Antibody Fv design against a Verrucomicrobiae plasmid stabilization protein

Target, a plasmid stabilization protein from Verrucomicrobiae: MLDFQFHPEADREADHEFDYLRIHGGDIVASRFLDALEHAIHSCRSHPLLYRMFDKNIRRVILHKPFGEYYLPFVVLDKTIYILAVAHAKRKPFYWRDRLGDTKSL

Starting Fv, numbered sequentially along each chain: VH: EVQLQESGPSLVKPSQTLSLTCSVTGDSSALVIYNWIRKFPGNKLEYMGYIDFAGDTEYNPSLKSRISITRDTSKNQYYLQLNSVTTEDTATYYCARSKTSTNTLYWGQGTTLTVSS VL: DVLMTQTPLSLPVSLGDQASISCRSSQSVLLLPGLTFLEWYLQKPGQSPKLLIYKASNRASGVPDRFSGSGSGTDFTLKISRVEAEDLGVYYCFQGLHFPFTFGAGTKLELK

The two are predicted to dock like this:
């Protein structure tokens, strides 16, 4: 199972969404979001090749129901999964793409 | 502000199980990891393992058969259990908070545990 | 495991001296350009360790500018431009990329 790391902006996005869900949906909904997030991370770490590349070398995993509008774009870097965002599908497509920096280094 | 306080016995006999508690106040972040680290006499640090925001754990292979990290989220407490201790487990034990994005450690106050007959 | 080799293990200084501490990792701790999982901690007597430097060269909040970190890949240096009495203690480098995470053996900064 690979190691994993979050981009700092992905970390902020998770915090923001957790707070939103806790305020508007309550503690149980917010806790279930964290469980869905961990399940998605565990799946990427265990079976990264199951997720097709959908933008160059960037793959994605979609959170399970009822959080299916959330996805994690990620890359595989040696022995580490690097998660670029905790993204909502209604946000501008590929808004997180620049988080890898120079695309030539990938 | 996040605060971490370790607690537990200061003395344990060889072959017993060490049990420590990390009590956390003020934490509001979603992707938080709680880590356990120990400092031996002579100042050597050893990273022991972590429990993540969803309760998954990873342990240093040097301790894997003896270590258990658990939590009670309703109490915001994190627990370290180390089985079959010897005098070589005498150390100051720290819990530490990190984020998944950096693994940068914010340390508790530490608690010293002596293993002696 | 990634071995973190820290030198020197003991560094006696006079107040006002420049101090330099080396840390070498047995594997690269660079994940991406600009993203190095190398940190420096200071543990003062009777206190818990506190972050000084993250990402090899960034000072943590409240850390004086007399502290600087440098290096890349596997070779890292912490410098103190003018040692003050509050700087005494044990300095540790730490890698947070490759599990299990590992520390250097420590450098005790102490008065001559």

All structures and binding outcomes here were predicted from modeled complexes, not measured.

The first step assessed VH Glu58Lys in CDR-H2; the binder was predicted to perform like the starting design, which remained the incumbent. The glutamate had formed a salt bridge with target Arg45. The lysine paired with target Asp3 instead, while VH Asp56 took over Arg45. With both charges within reach, the reversal probably just traded partners.

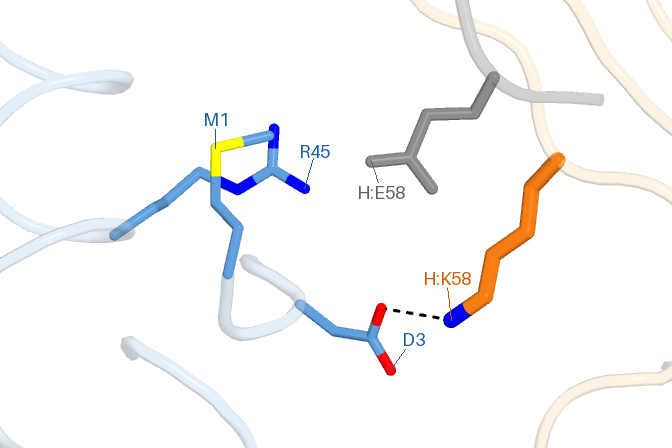
VH Glu58Lys near target Met1, Asp3 and Arg45, with the old side chain gray, the new one orange and target residues blue. Here and below, any dashes link polar atoms that lie close in one sampled model; the discussion ignores those that don't recur across predictions.

Here VH Ala54Lys, also in CDR-H2, lowered predicted binding sharply and was dropped. The alanine had rested against Glu38 on a target helix. Lysine might have complemented that charge, but the variant could not be placed reliably, perhaps because the site had little room for a larger side chain.

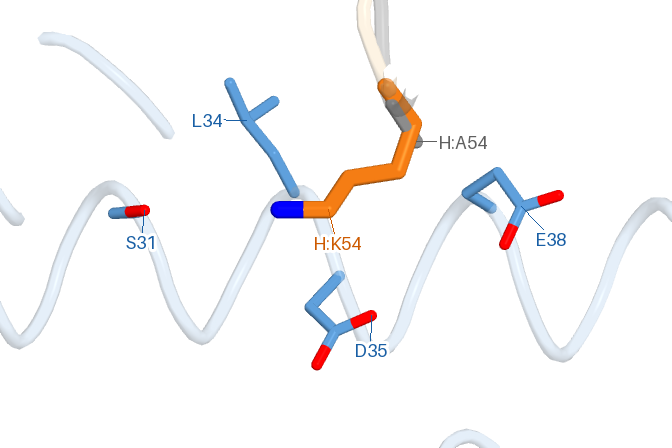
VH Ala54Lys with target Ser31, Leu34, Asp35 and Glu38.

The flag on VH Phe53Lys/Ser101His was a large predicted affinity loss. In CDR-H2, the phenylalanine had covered target Leu34, Leu37, Glu38 and Ile41. In CDR-H3, the serine had sat against target Phe6 and Pro8 and hydrogen-bonded to Asp11. No dependable complex emerged. Either a charge on a largely hydrophobic patch or a ring in the serine's small space could have been responsible.

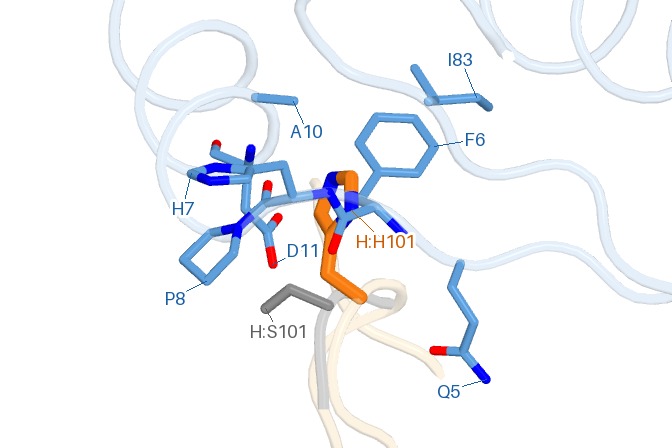
VH Ser101His laid onto the earlier pose, near target Phe6, Pro8 and Asp11.

Assessed next was VH Ala54Val/VL Leu31Tyr; the binder fell far below the incumbent in the prediction. The CDR-L1 leucine had nestled among Gln5, Leu77, Thr80 and Tyr82 on the target's strands, and the alanine had met target Glu38. Both replacements added bulk, so crowding was plausible at either site, though the model was too uncertain to show it.

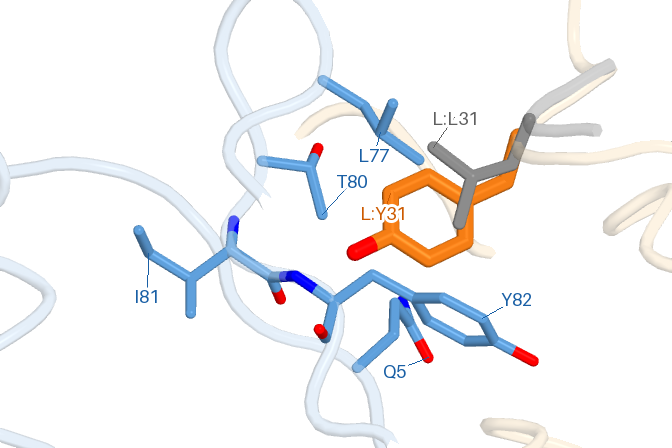
VL Leu31Tyr laid onto the earlier pose, near target Gln5, Leu77, Thr80 and Tyr82.

Here VL Leu35Arg in CDR-L1 raised predicted binding, giving a new incumbent. The leucine had leaned on target Tyr82. The arginine hydrogen-bonded to that tyrosine and to the target's Phe6 backbone, and lay against Pro8. Its reach and hydrogen-bond donors likely explained the gain. VH Leu31 also acquired a backbone hydrogen bond to target Asp15.

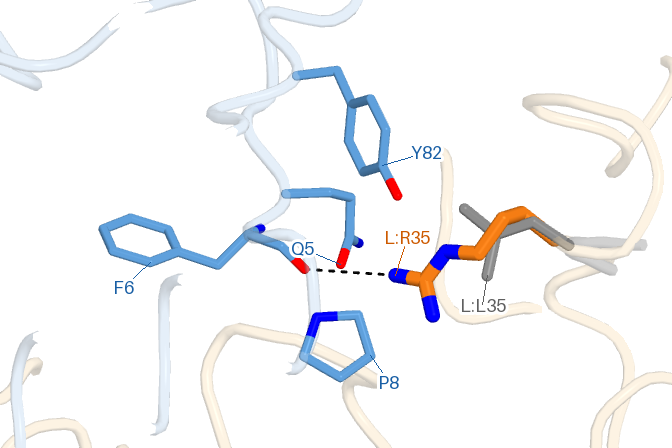
VL Leu35Arg with target Gln5, Phe6, Pro8 and Tyr82.

VL Leu31Tyr/Phe99Glu was flagged for a steep drop in predicted affinity. The leucine had again occupied its site on the strands, while the CDR-L3 phenylalanine had only grazed target Asp3. The binding mode was unresolved. Glutamate may have repelled Asp3, and the tyrosine's appearance in another poor variant cast suspicion on it too, but neither was tested alone.

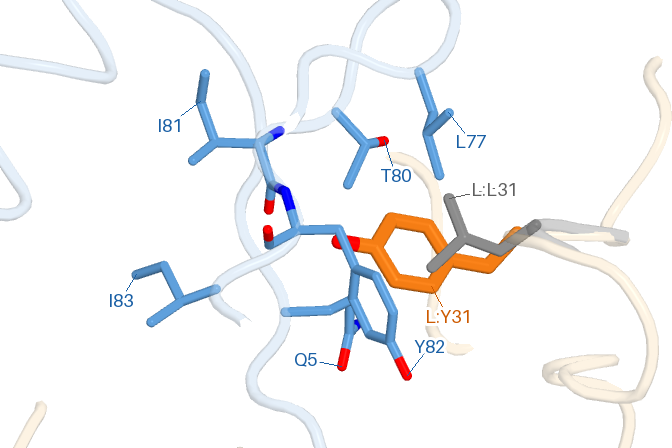
VL Leu31Tyr laid onto the earlier pose, beside target Gln5, Leu77, Thr80 and Tyr82.

The next step assessed VH Ser29His/Ala30Ile in CDR-H1; the binder was predicted to underperform the incumbent badly. The serine had brushed target Asp15. The alanine had fitted against target Asp15 and Phe18, with its backbone hydrogen-bonded to the aspartate. The variant found no trustworthy placement, possibly because larger side chains held the loop off the helix.

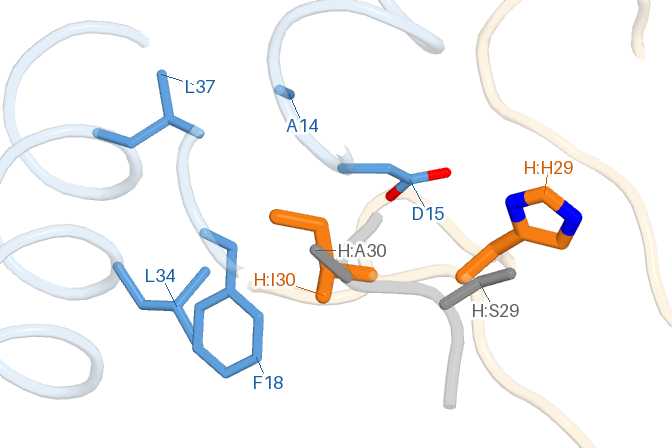
VH Ser29His/Ala30Ile with target Ala14, Asp15, Phe18, Leu34 and Leu37.

Here VH Asp56Phe/Thr100Phe improved modeled binding, and both mutations were carried forward. In CDR-H2, an aspartate uncomfortably near target Glu38 became a neutral ring resting against it. In CDR-H3, phenylalanine kept the threonine's contacts with target Phe4 and Phe6 but gave up a hydrogen bond to Asp11. Relieved repulsion and better aromatic packing could each have helped, and their shares were not separated. Elsewhere, VL Arg35 reached target Thr103 and VL Leu97 met target Gln5.

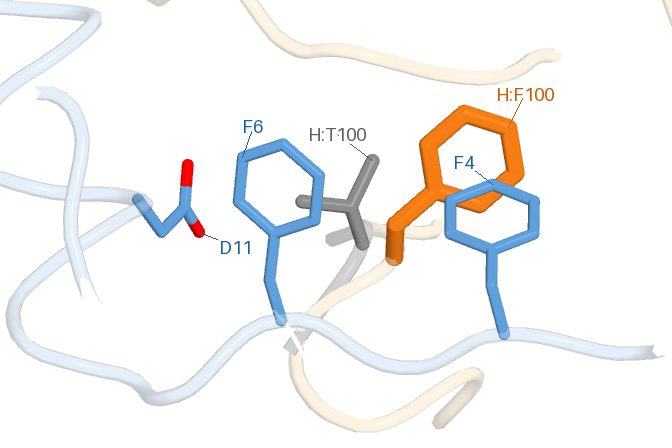
VH Thr100Phe with target Phe4, Phe6 and Asp11.

The flag on VH Ile33Lys/VL Leu31Phe was a major loss of computed affinity. Neither isoleucine nor lysine at the CDR-H1 position made steady contact with the target, and the phenylalanine touched the same strand residues as the leucine had. VL Gly96 lost its backbone hydrogen bond to target Gln5, and VL Arg35 exchanged target Thr103 for the Phe6 backbone. These modest shifts did not clearly explain so large a decline.

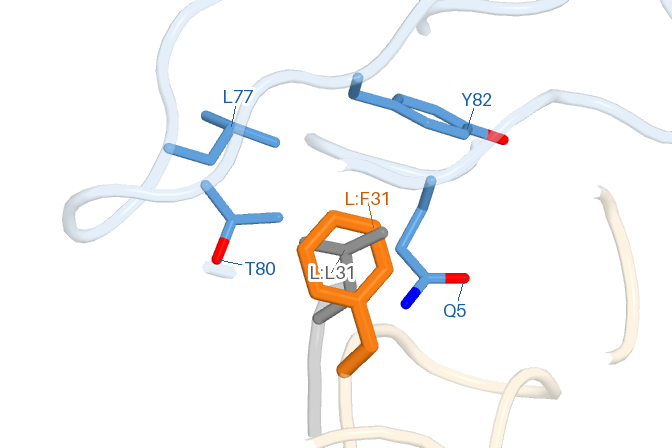
VL Leu31Phe with target Gln5, Leu77, Thr80 and Tyr82.

When VH Lys99Pro in CDR-H3 was assessed, the binder trailed the incumbent by a wide predicted margin. The lysine had formed salt bridges with Asp11 and Asp15, neighbors on one face of a target helix. Proline removed that charge and would also constrain the loop backbone. The complex could not be modeled with confidence, and either effect may have been the cause.

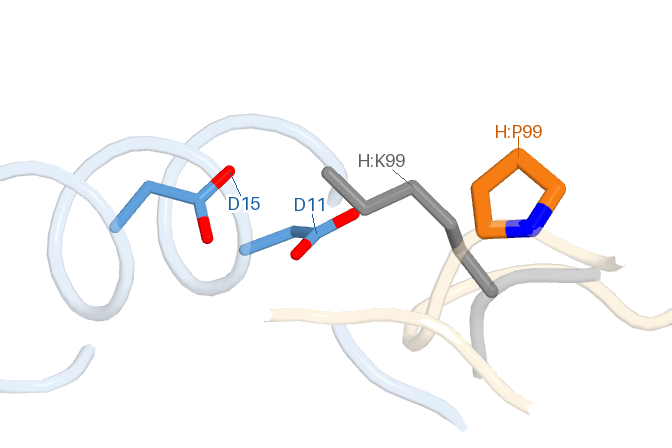
VH Lys99Pro laid onto the earlier pose, near target Asp11 and Asp15.

Here VH Ser29Arg/Glu58Lys greatly reduced expected binding. The serine had by then been hydrogen-bonded to target Asp15, and the glutamate paired with target Arg45. The variant's pose was uncertain. Arginine may have been too large for the serine's place. The lysine, though tolerated earlier, could also have contributed, since VH Asp56 was no longer there to take over Arg45.

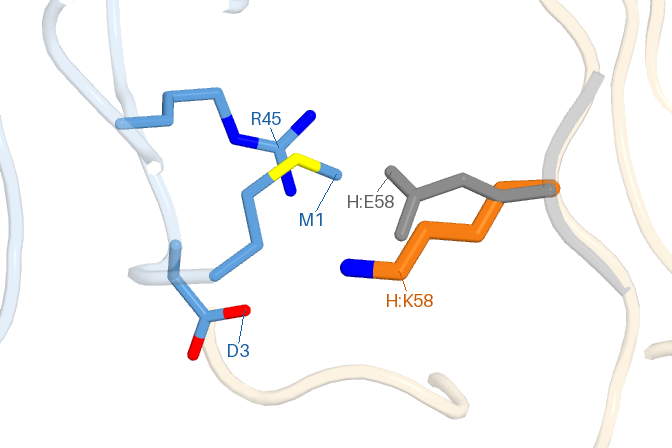
VH Glu58Lys laid onto the earlier pose, near target Met1, Asp3 and Arg45.

VL Leu97Ile in CDR-L3 was flagged for a large fall in predicted affinity. The leucine had lain against target Gln5, whereas isoleucine only skimmed Asp3, Gln5 and Thr80. VL Arg35 also lost touch with target Thr103. The isomers are similarly hydrophobic, so shape was the likelier cause, with isoleucine branching closer to the backbone.

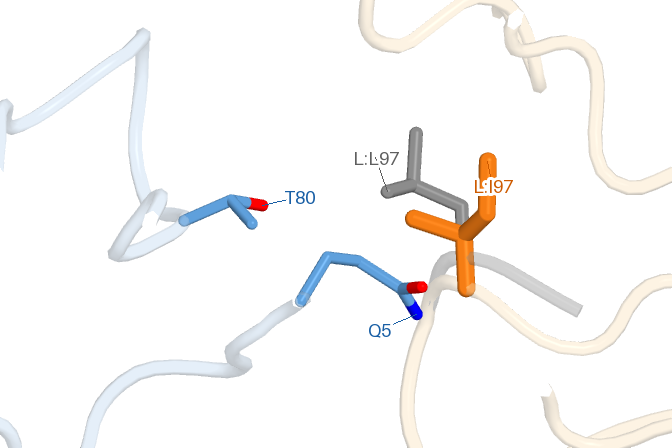
VL Leu97Ile with target Gln5 and Thr80.

VL Arg35Leu, a return to the starting residue, was assessed next; the binder was predicted to outperform the incumbent and replaced it. In the background with the new VH phenylalanines, the arginine had no longer shown its hydrogen bonds and had touched only target Thr103. Leucine kept that contact and regained target Tyr82. Arginine was apparently worthwhile only while its polar tip had partners.

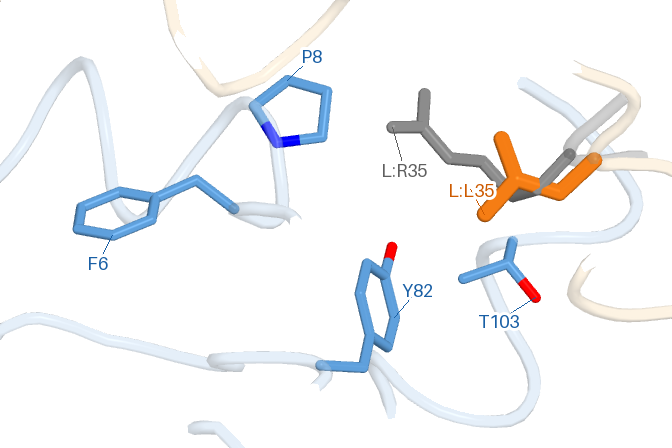
VL Arg35Leu with target Phe6, Pro8, Tyr82 and Thr103.

Here VH Phe53Tyr/VL Leu32Val weakened predicted binding severely. The phenylalanine had covered target Leu34, Leu37 and Glu38, but tyrosine made only a glancing contact with Ile41. In CDR-L1, the leucine had spanned target Leu77, Tyr82 and Thr103, while valine met Leu100 instead. VH Ala30 also lost target Asp15, and VH Leu31 lost target Asp11. The added hydroxyl, the shorter side chain or both seemed to have unseated the binder.

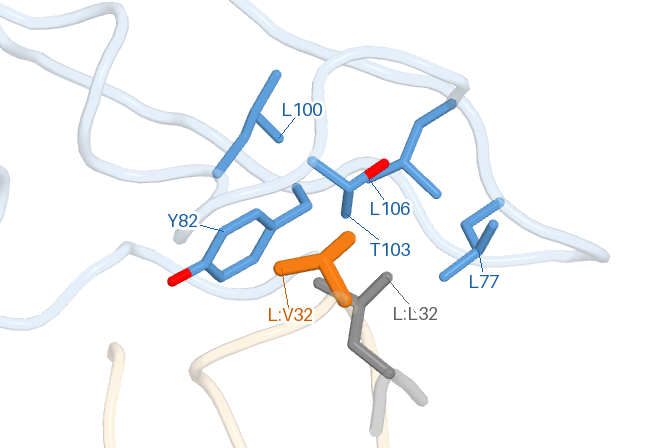
VL Leu32Val with target Leu77, Tyr82, Leu100, Thr103 and Leu106.

The flag on VH Leu31His/Phe100Glu was a heavy predicted affinity loss. The CDR-H1 leucine had sat among target Phe6, Asp11, Ala14 and Leu37, and the phenylalanine against target Phe4 and Phe6. No reliable structure resulted. Both mutations put polar groups on mostly hydrophobic surface, and the glutamate added negative charge near target Asp11, so either could have been costly.

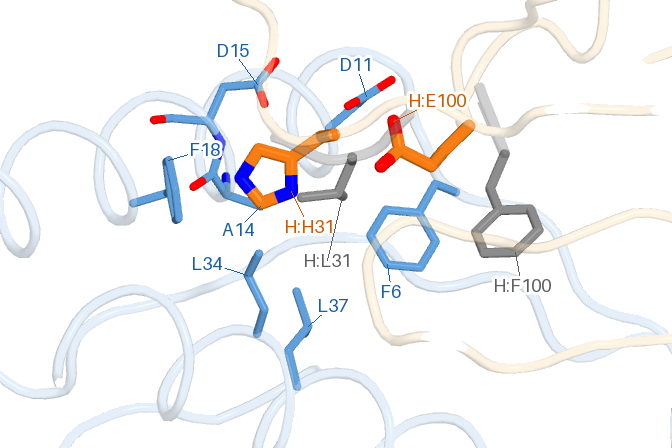
VH Leu31His/Phe100Glu laid onto the earlier pose, near target Phe6, Asp11, Ala14, Asp15 and Leu37.

On assessment of VH Asn103Glu in CDR-H3, the binder was predicted to do far worse than the incumbent. The asparagine had hydrogen-bonded to target Gln5. Glutamate is longer, charged and unable to donate a side-chain hydrogen bond, any of which might have mattered. Its own contacts could not be established.

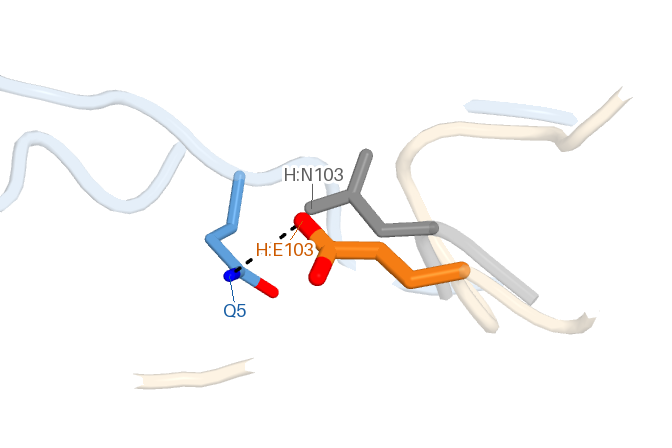
VH Asn103Glu with target Gln5.

The best design overall was the incumbent left by VL Arg35Leu. It differed from the start only by VH Asp56Phe/Thr100Phe, had a confidently modeled interface, and was predicted to bind far better.

Final Fv: VH: EVQLQESGPSLVKPSQTLSLTCSVTGDSSALVIYNWIRKFPGNKLEYMGYIDFAGFTEYNPSLKSRISITRDTSKNQYYLQLNSVTTEDTATYYCARSKFSTNTLYWGQGTTLTVSS VL: DVLMTQTPLSLPVSLGDQASISCRSSQSVLLLPGLTFLEWYLQKPGQSPKLLIYKASNRASGVPDRFSGSGSGTDFTLKISRVEAEDLGVYYCFQGLHFPFTFGAGTKLELK

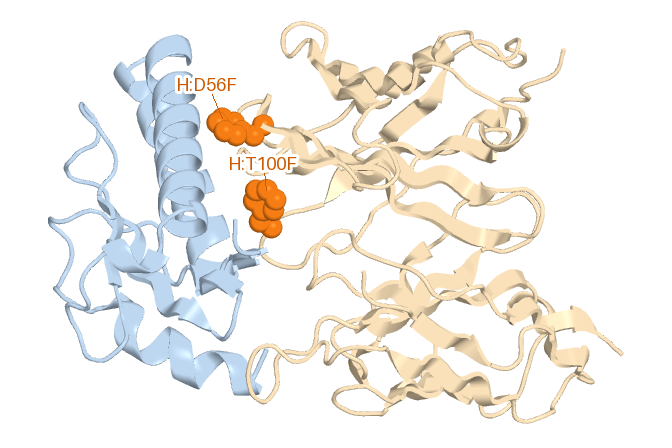
The whole final complex, with the target pale blue, the binder pale orange and side chains that differ from the start as orange spheres.

Taken together, the predictions favored hydrophobic side chains of the right shape on the target's nonpolar patches. VH Leu31 and Phe100 covered the area around target Phe4 and Phe6, VH Phe53 covered Leu34 and Leu37, and VL Leu31 and Leu32 covered Leu77 and Tyr82. Beside target Glu38, the favored design had a neutral ring at VH 56 in place of an acid. At VL 35, the choice between leucine and arginine depended on the rest of the binder.

For polar contacts, the models favored a positive VH Lys99 between target Asp11 and Asp15, with small VH Ser29, Ala30 and Ser101 supplying hydrogen bonds to those acids. Target Gln5 was held by VH Asn103, the VL Gly96 backbone and VL Leu97, and target Arg45 by VH Glu58.

The clearest things to avoid, each disfavored in the predictions on its own, were lysine at VH 54, proline at VH 99, glutamate at VH 103 and isoleucine at VL 97. Aromatics at VL 31, extra bulk at VH 29, 30 or 101, and polar groups on the hydrophobic patches also fared poorly, though only alongside other mutations.